# Design review: an antibody Fv against an anti-sigma factor antagonist

The starting design is an antibody Fv modelled against an anti-sigma factor antagonist from unclassified Syntrophobacteraceae. Every structure and binding effect described here is computed, not measured.

Target sequence: MKINELKNDNVVILELEGRLDSSSLSDIESRLPGLIASGEQNILLDFSRLDYINSAGLRVLILAGKQLRKTGGRIVLCSMQEYIKEVFDISGFSNFFKILGSQSEALEAFR

Starting design: VH: EVQLVESGGGLVQPGGSLRLSCATSGFTDGPYADSWVRQPPGKALEWLGFILGSKSRITTEYSASVKGRFSISRDNSQSILYLQMNTLRAEDSATYYCARIEASINQFKYWGQGTSVTVSS VL: DIVMTQSPSSLAVSAGEKVTMSCKSSQSLDDDDFDNKFLAWYQQKPGQSPKLLIYWISNRYSGVPDRFTGSGSGTDFTLTINGVQAEDLAVYYCKQGPLLTTFGGGTKLELK

In silico complex, binder last:
């Protein structure tokens, strides 16, 4: 699992690559809460290079979303492959996250 | 209407292998996943694993109880999914169901009739 | 993993009576946007495959009579049958989760 971190104005962008599962959670599981604790309120996750996600990965994202709501922040997801989107749809979480087609479209959602 | 029909159950010795089939028919509008669920005689239902409906990529996940011994695959040309069971044990004796989750309600909407597996010397 | 515990394991009632059965999870299924809505109930009549009865805690599936009511939150969930009928003879299972999913041990309903 590889994470490329960028910042655009007040939005932290995390570009995810590889797998988000029980064996690969450690970086995202520490980095997301760390960013939120440091005061970041606008977080964008780019899924364009993510190949796999399971329930453990989903729970990490859900927890981050809960933390951001307590501080008035937002998390937006973008650029999912079809099969990744299917995991969100079947798990029932598509309506809990704002999921957009591209990074540029997602950045507009923060404006 | 979606229909699921299991087959391939039978008697097998401990340590043996068996492949179950689930013939699928009908149309699902939208995302879905197919799962295997088993039920030992007189006992509760146990989820075993799923395969996503997407044909562009094979995506599976398994319960801890069977991971490494069981695998799920699909033959899209025949609309059949399989459960390959290896290193079978007496506690794997059960009725095996295939079932479909559709994203609209996130629950097992369709079930097959089940096929019986007995692991006994 | 989340363990689902159902009680009682069996009960016998007369037709027309109200029945309540319990399902408890080892972890809160409360409340936030994400996990707590995926509690479901399944009915399995003798010799048949399971059938979906209730989803999202309290939503009746298509064709399910309104005598069936699901409720609860957190770790505590109930299925209520208000006016039990002969065709309700079955084992009832609760289930958590849409992906990594766990069934309860079941409650067997018998008619006197």
């Amino acid at each position: 699992m590889k994470i490329n971190e960028l910042k655009n104005d007040n939005v932290v962008i995390l570009e995810l690559e590889g797998r988000l599962d029980s064996s690969s959670l450690s970086d995202i599981e520490s980095r997301l809460p760390g960013l939120i604790a440091s005061g970041e309120q606008n977080i964008l996750l780019d899924f364009s290079r993510l190949d796999y996600i399971n329930s453990a990965g989903l729970r990490v994202l859900i927890l981050a979303g809960k933390q951001l709501r307590k501080t008035g922040g937002r998390i937006v997801l973008c650029s999912m492959q079809e099969y990744i989107k299917e995991v969100f749809d079947i798990s029932g979480f598509s309506n809990f996250f704002k999921i957009l087609g591209s990074q540029s479209e997602a950045l507009e959602a923060f404006r | 209407e979606v229909q699921l029909v299991e087959s391939g159950g039978g008697l097998v010795q401990p340590g043996g292998s068996l492949r179950l089939s689930c013939a699928t028919s009908g149309f699902t509008d939208g995302p879905y996943a197919d799962s295997w669920v088993r039920q030992p005689p007189g006992k509760a239902l146990e989820w075993l694993g799923f395969i996503l409906g997407s044909k562009s990529r094979i995506t599976t996940e398994y319960s801890a109880s069977v991971k490494g011994r069981f695998s799920i695959s699909r033959d899209n040309s025949q609309s059949i999914l399989y459960l390959q069971m290896n290193t079978l044990r007496a506690e794997d004796s059960a009725t095996y169901y295939c079932a479909r989750i559709e994203a609209s309600i996130n629950q097992f909407k369709y079930w097959g009739q089940g096929t019986s597996v007995t692991v006994s010397s | 993993d989340i363990v689902m515990t159902q009680s009682p394991s069996s009960l016998a009632v007369s037709a027309g009576e109200k029945v309540t059965m319990s399902c408890k999870s080892s972890q809160s299924l409360d409340d936030d946007d994400f996990d707590n809505k995926f509690l479901a109930w399944y009915q399995q009549k003798p010799g048949q495959s399971p059938k979906l009865l209730i989803y999202w805690i309290s939503n009746r599936y298509s064709g399910v009579p309104d005598r069936f009511t699901g409720s609860g939150s957190g770790t505590d969930f109930t299925l209520t049958i208000n006016g039990v009928q002969a065709e309700d003879l079955a084992v009832y299972y609760c289930k958590q989760g849409p992906l990594l999913t766990t069934f309860g041990g079941g409650t067997k309903l018998e008619l006197k």

Numbering is sequential along each chain and follows no antibody scheme. Binder residues are marked VH or VL, and unmarked residues belong to the target.

Several loops converge on the target's helical stretch from Glu86 to Ser91. Ile90 is surrounded by VH Pro31, VH Ala33, VH Ala103 and VL Leu99, while VH Asn106 hydrogen-bonds to the backbone of Asp89 and Ile90. On one flank, CDR-H2 and the adjoining framework meet Asp51, Tyr52 and Tyr83. On the other, VL Phe34 and VL Phe38 of CDR-L1 cover a largely hydrophobic patch around Phe93 and Phe96.

Each candidate is built on and compared with the incumbent, the best design so far.

## 1. VH Tyr32Leu/VL Phe34Asp/VL Asp35Ser/VL Pro98Ser

In the starting design, VH Tyr32 grazes Ile90, and VL Phe34 lies against Ile62, Lys66, Phe93 and Phe96. VL Asp35 forms a salt bridge with Arg59, and VL Pro98 rests on Ser91.

The candidate ranks far lower and has no reliable pose. Putting a carboxylate on a hydrophobic patch while removing a salt bridge is plausibly costly, but the blame cannot be assigned to any one change.

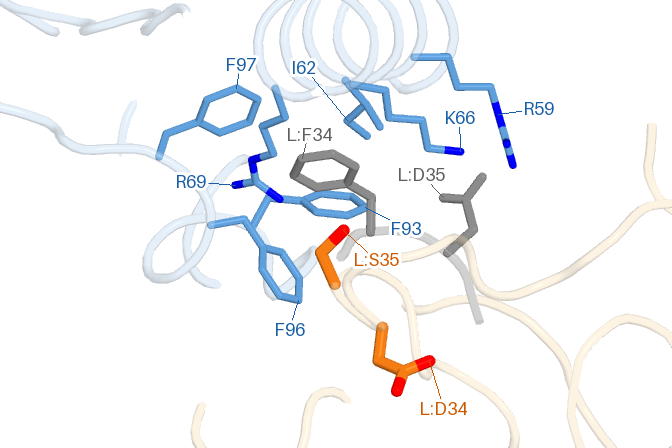
VL Phe34Asp/VL Asp35Ser laid onto the earlier pose near Arg59, Ile62, Lys66, Phe93 and Phe96, with old side chains gray, new ones orange and target residues blue. Each close-up shows one of several predicted models, with close polar atoms joined by dashes; the description keeps to bonds found in a majority of the models.

## 2. VH Arg57Lys

VH Arg57, in CDR-H2, forms a salt bridge with Asp51 and hydrogen-bonds to its backbone and to Tyr83, packing against both residues.

Predicted binding is essentially unchanged, so the starting design stays. Lysine keeps the hydrogen bonds and the Tyr83 packing but loses the salt bridge. Either long, positive side chain seems able to serve here.

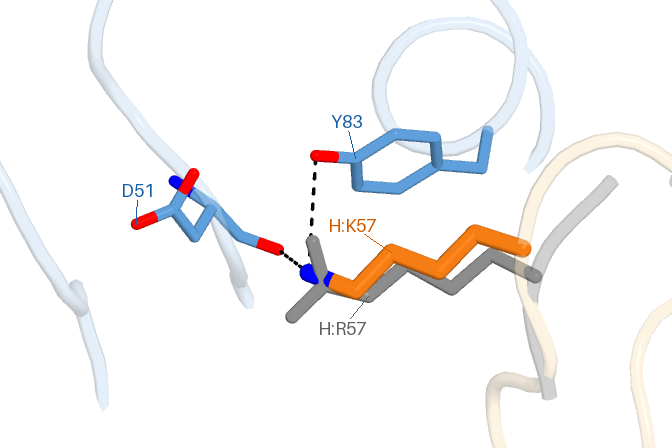
VH Arg57Lys beside the target's Asp51 and Tyr83.

## 3. VL Leu29Asp

VL Leu29 sits in CDR-L1 without any lasting contact with the target.

This candidate ranks level with the incumbent and is not adopted. The aspartate only brushes Arg59. Elsewhere, VH Ser54 gains a hydrogen bond to Glu86, VH Thr60 gains a backbone hydrogen bond to Tyr52, and VL Lys37 reaches Phe96, while VL Phe38 leaves Ser91. Added contacts evidently need not improve a prediction.

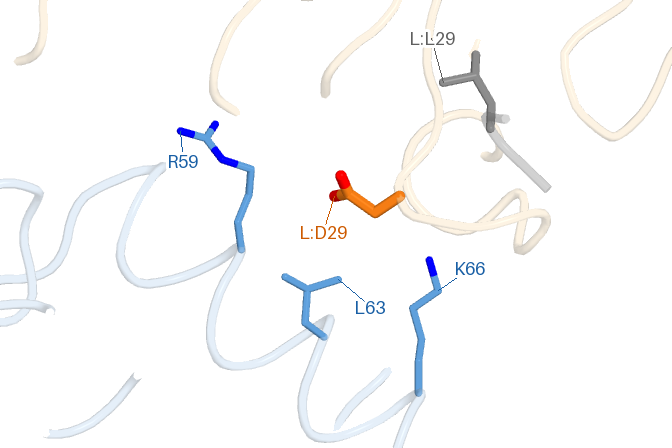
VL Leu29Asp near Arg59, Leu63 and Lys66, with the old binder laid onto the new pose.

## 4. VH Pro31Tyr/VH Ser54Arg/VL Phe34Leu/VL Phe38Gln

VH Pro31 packs against Glu86, Asp89 and Ile90, and VH Ser54 skims Glu82, Tyr83 and Glu86. VL Phe34 covers the hydrophobic patch, with VL Phe38 alongside on Ser91, Gly92 and Phe93.

The calculation strongly disfavors the combination and finds no dependable placement for it. Losing both aromatic rings may weaken packing on one side while larger VH residues crowd the other, though these effects are not separated.

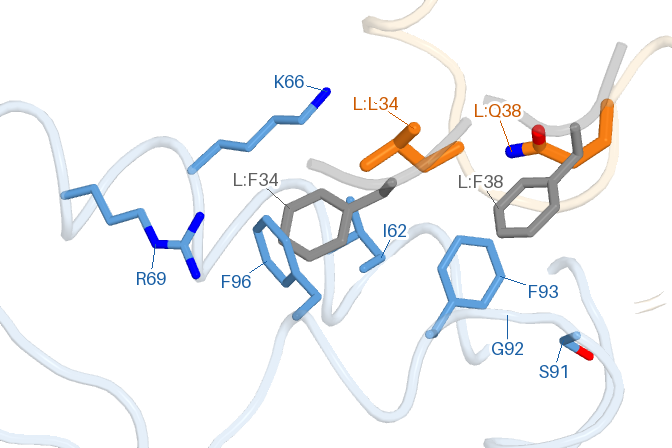
VL Phe34Leu/VL Phe38Gln with the target's Ile62, Lys66, Ser91, Gly92, Phe93 and Phe96.

## 5. VH Asn106Phe

VH Asn106, in CDR-H3, hydrogen-bonds to the backbone of Asp89 and Ile90.

Predicted binding is much weaker, and the pose becomes uncertain. Backbone carbonyls near the end of a helix often lack partners, and an asparagine amide is well suited to supply them. A phenyl ring cannot do so and needs more room, which probably explains the loss.

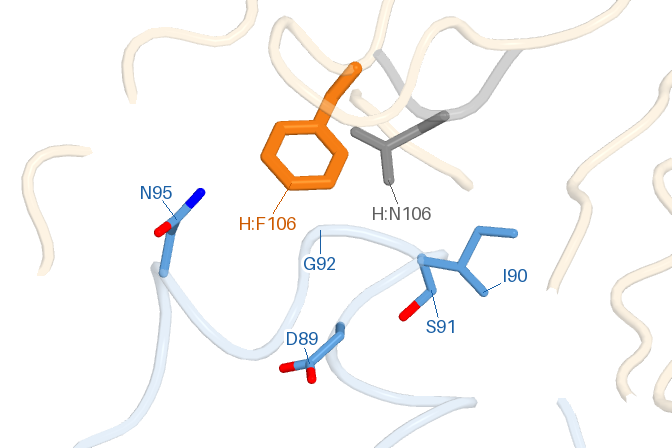
VH Asn106Phe beside the target's Asp89, Ile90, Ser91 and Gly92.

## 6. VH Ala33Ser

The methyl group of VH Ala33, in CDR-H1, packs against Ile90.

The candidate ranks lower, with no trustworthy pose to inspect. Serine is only a little larger than alanine, so polarity is the likelier problem: the isoleucine side chain offers a hydroxyl no hydrogen-bond partner.

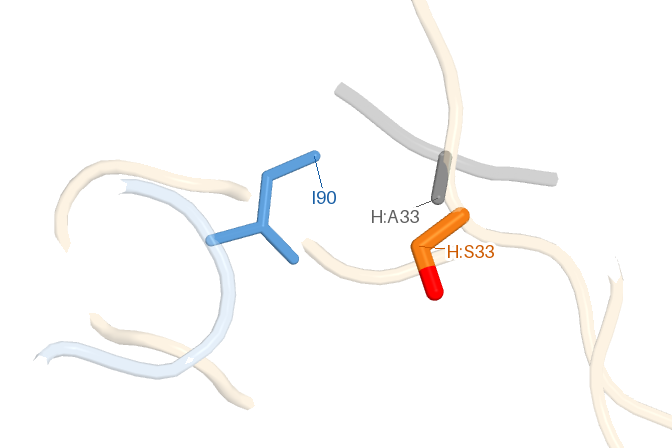
VH Ala33Ser next to the target's Ile90.

## 7. VH Ala33Trp

The same alanine, in contact with Ile90, now becomes a large aromatic residue.

This change is predicted to diminish binding sharply, and the model cannot settle on a complex. The indole probably does not fit. Taken with the serine result, this suggests the position needs a side chain that is both small and nonpolar.

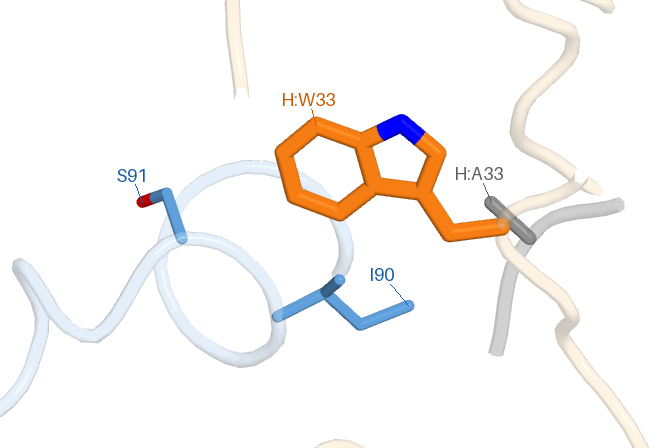
VH Ala33Trp with the target's Ile90 and Ser91.

## 8. VH Asp29Ser

VH Asp29 lies in CDR-H1 and makes no persistent contact with the target.

The ranking hardly moves, and the incumbent stands. Serine is equally out of reach, so the charge here appears to matter little on its own.

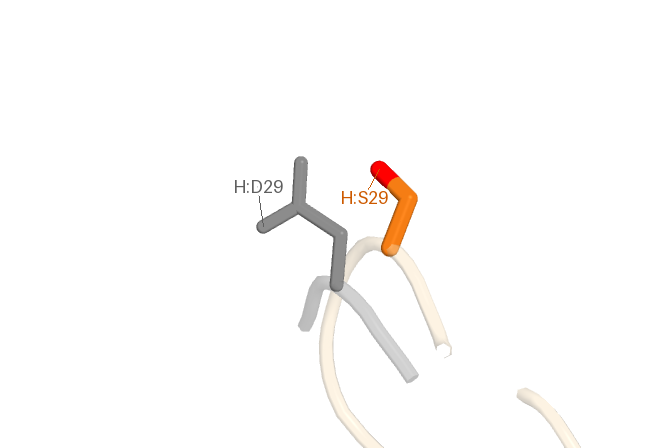
VH Asp29Ser, with no target residue close enough to be drawn.

## 9. VH Ser54Asn

VH Ser54, in CDR-H2, lightly touches Glu82, Tyr83 and Glu86.

The calculation shows no real preference, and serine is kept. Asparagine just reaches Tyr83. VH Leu52 gains packing on Val87 and Ile90, and VH Glu61 trades its hydrogen bond to Tyr52 for one to the backbone of Ser55. VL Phe38 meanwhile loses Ser91 and Phe93, so gains and losses may cancel.

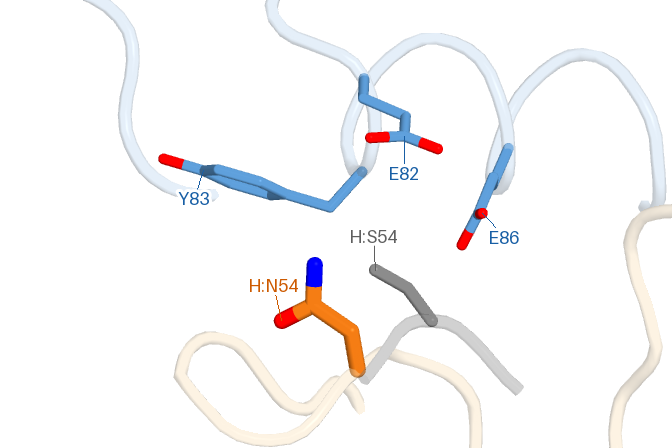
VH Ser54Asn near the target's Glu82, Tyr83 and Glu86.

## 10. VL Pro98Thr

VL Pro98, in CDR-L3, packs against Ser91 without a hydrogen bond.

The change is predicted to boost binding, and this candidate becomes the incumbent. Threonine preserves the packing and adds a hydrogen bond to the Ser91 backbone, while neighboring VL Leu99 gains contact with Val87. The likely benefit is a compact side chain that fills proline's space and can also donate a hydrogen bond.

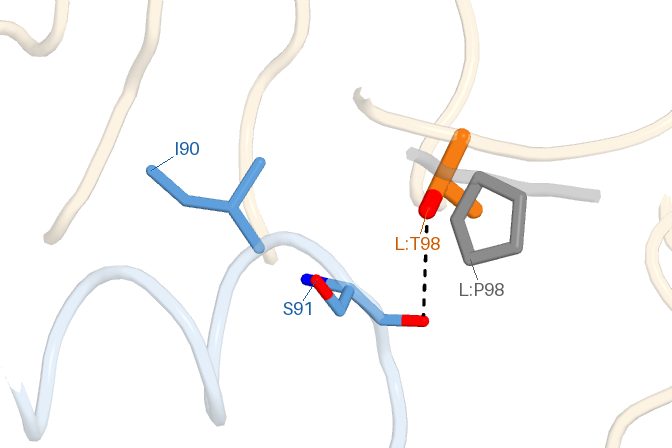
VL Pro98Thr beside the target's Ile90 and Ser91.

## 11. VH Gly53Tyr/VH Ser56Asn/VH Asn106Gly/VL Thr98Leu

In the incumbent, VH Gly53 grazes Glu86 and VH Ser56 hydrogen-bonds to Glu82. VH Asn106 bonds to the backbone of Asp89 and Ile90, and VL Thr98 to that of Ser91.

The candidate falls far below the incumbent and yields no credible pose. Neither glycine nor leucine can replace the side-chain hydrogen bonds to the target backbone. That explanation fits candidates 5 and 10, although the CDR-H2 changes could also contribute.

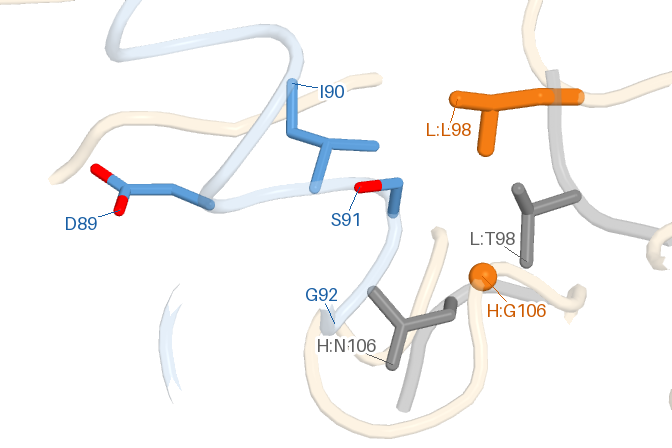
VL Thr98Leu/VH Asn106Gly around the target's Asp89, Ile90, Ser91 and Gly92.

## 12. VL Leu29Asp

This change returns, now alongside VL Thr98. VL Leu29 still has no stable contact with the target.

Predicted binding stays about the same, and leucine is retained. The aspartate makes no lasting contact either. VH Ser54 loses a backbone hydrogen bond to Glu86 and VL Phe38 loses its packing on Ser91, apparently at little cost.

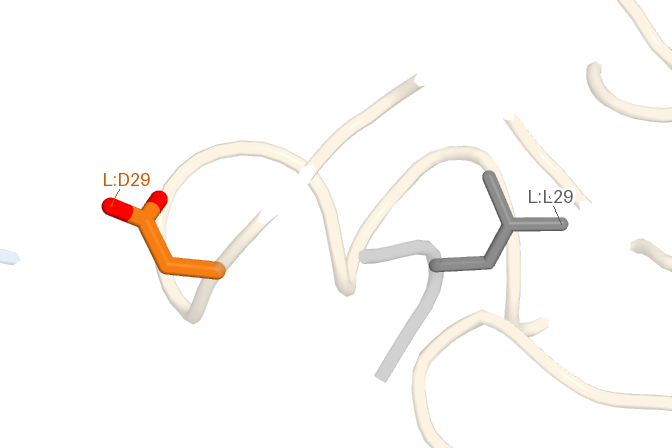
VL Leu29Asp with the old binder laid onto the new pose and no target residue near enough to be drawn.

## 13. VL Leu99Tyr

VL Leu99, in CDR-L3, packs against Val87 and Ile90.

Tyrosine is heavily disfavored by the calculation. It touches Ile90 and Ser91 but no longer Val87, and VH Ser56 loses its hydrogen bond to Glu82. These modest shifts do not fully explain so large a drop. A long, flat ring with a polar tip may fit this aliphatic surface less well than leucine.

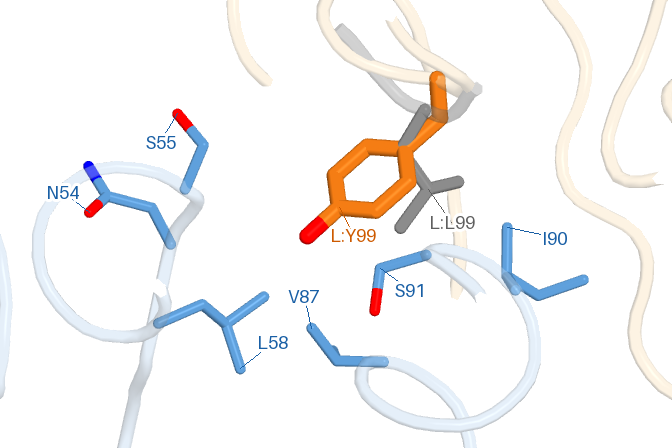
VL Leu99Tyr among the target's Ser55, Leu58, Val87, Ile90 and Ser91.

## 14. VH Asp29Ser/VH Arg57Lys/VH Lys109Gln/VL Thr101Asn

Of the replaced residues, only VH Arg57 steadily engages the target, at Asp51 and Tyr83. VH Asp29, VH Lys109 in CDR-H3 and VL Thr101 in CDR-L3 make no regular contact.

Predicted binding is much stronger, and all four changes pass into the new incumbent. VH Lys57 forms a salt bridge with Asp51 and packs on Tyr83, while the other new residues remain off the target. Framework residue VH Glu61 gains packing on Asn54 and hydrogen bonds to the side chain and backbone of Ser55. VH Pro31 and VH Ile101 lose contact with Ile90, and VH Ser56 with Glu82.

The pose may shift into a better fit, but no single change can take the credit. VH Asp29Ser and VH Arg57Lys are each neutral in the starting design, and the other two are never tested alone.

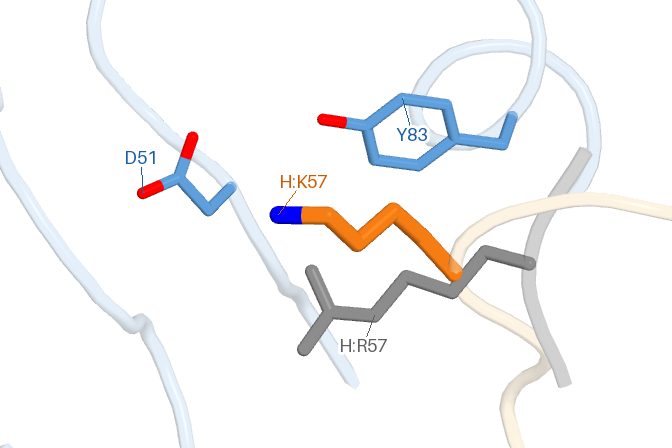
VH Arg57Lys beside Asp51 and Tyr83, with the old binder laid onto the new pose.

## 15. VL Thr98Ser

VL Thr98 packs on Ser91 and hydrogen-bonds to its backbone. Serine keeps the hydroxyl but lacks the methyl group.

The candidate ranks lower, so threonine stays. Serine still touches Ser91, but its hydrogen bond moves to the Ile90 backbone. The bond from VH Ser54 to Glu86 and the salt bridge from VH Lys57 to Asp51 also disappear. Threonine's branching may hold the hydroxyl in position and help keep the Fv seated.

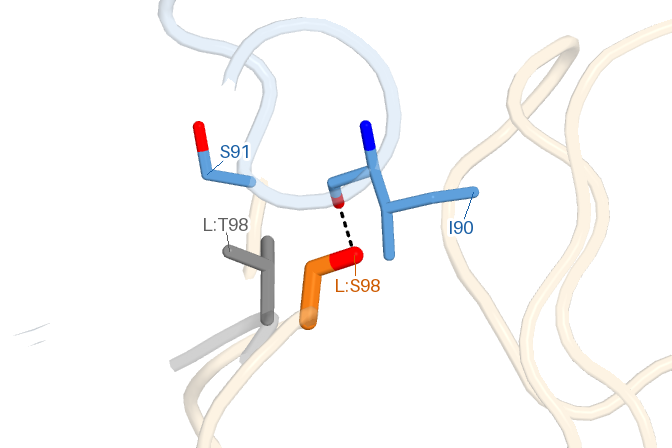
VL Thr98Ser next to the target's Ile90 and Ser91.

## The final design and what the target wants

Candidate 14 is the best overall. It carries VH Asp29Ser/VH Arg57Lys/VH Lys109Gln/VL Pro98Thr/VL Thr101Asn, ranks far higher than the starting design and has a confidently predicted interface.

Final design: VH: EVQLVESGGGLVQPGGSLRLSCATSGFTSGPYADSWVRQPPGKALEWLGFILGSKSKITTEYSASVKGRFSISRDNSQSILYLQMNTLRAEDSATYYCARIEASINQFQYWGQGTSVTVSS VL: DIVMTQSPSSLAVSAGEKVTMSCKSSQSLDDDDFDNKFLAWYQQKPGQSPKLLIYWISNRYSGVPDRFTGSGSGTDFTLTINGVQAEDLAVYYCKQGTLLNTFGGGTKLELK

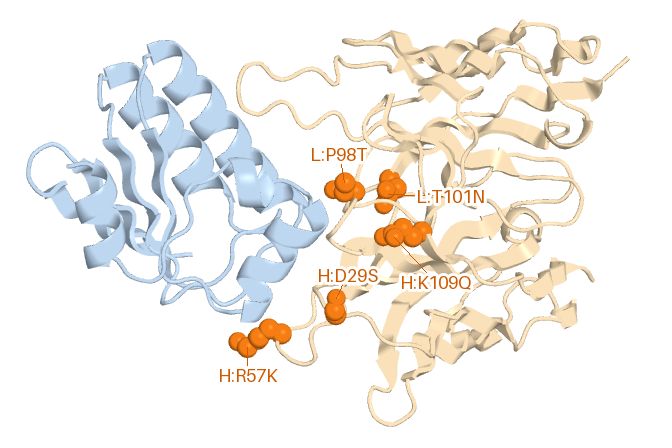
The whole final complex, with the target pale blue, the binder pale orange and side chains that differ from the start shown as orange spheres.

The predictions favor a close fit around Ile90 combined with hydrogen bonds to the target backbone from Asp89 to Ser91. The positions with the clearest single-change evidence are VH Ala33, small and nonpolar; VL Leu99, aliphatic; VH Asn106, a compact amide; and VL Thr98, a branched hydroxyl.

On the flanks, either lysine or arginine at VH 57 suits Asp51 and Tyr83. In the final model, VH Thr59 and VH Glu61 provide polar contacts along Ile53 to Ser55, and VL Asp31 pairs with Lys66. VL Phe34 and VL Phe38 cover Phe96 and Phe93, respectively. Keeping those rings is prudent, though they are replaced only in combination with other changes.

The calculations argue against aromatic bulk at VH 33, VH 106 or VL 99, a hydroxyl at VH 33, and trimming VL Thr98 to serine. VH 29, VH 54 and VL 29 tolerate the single changes tried, making them reasonable places to explore while the contacts around Ile90 and Ser91 stay intact.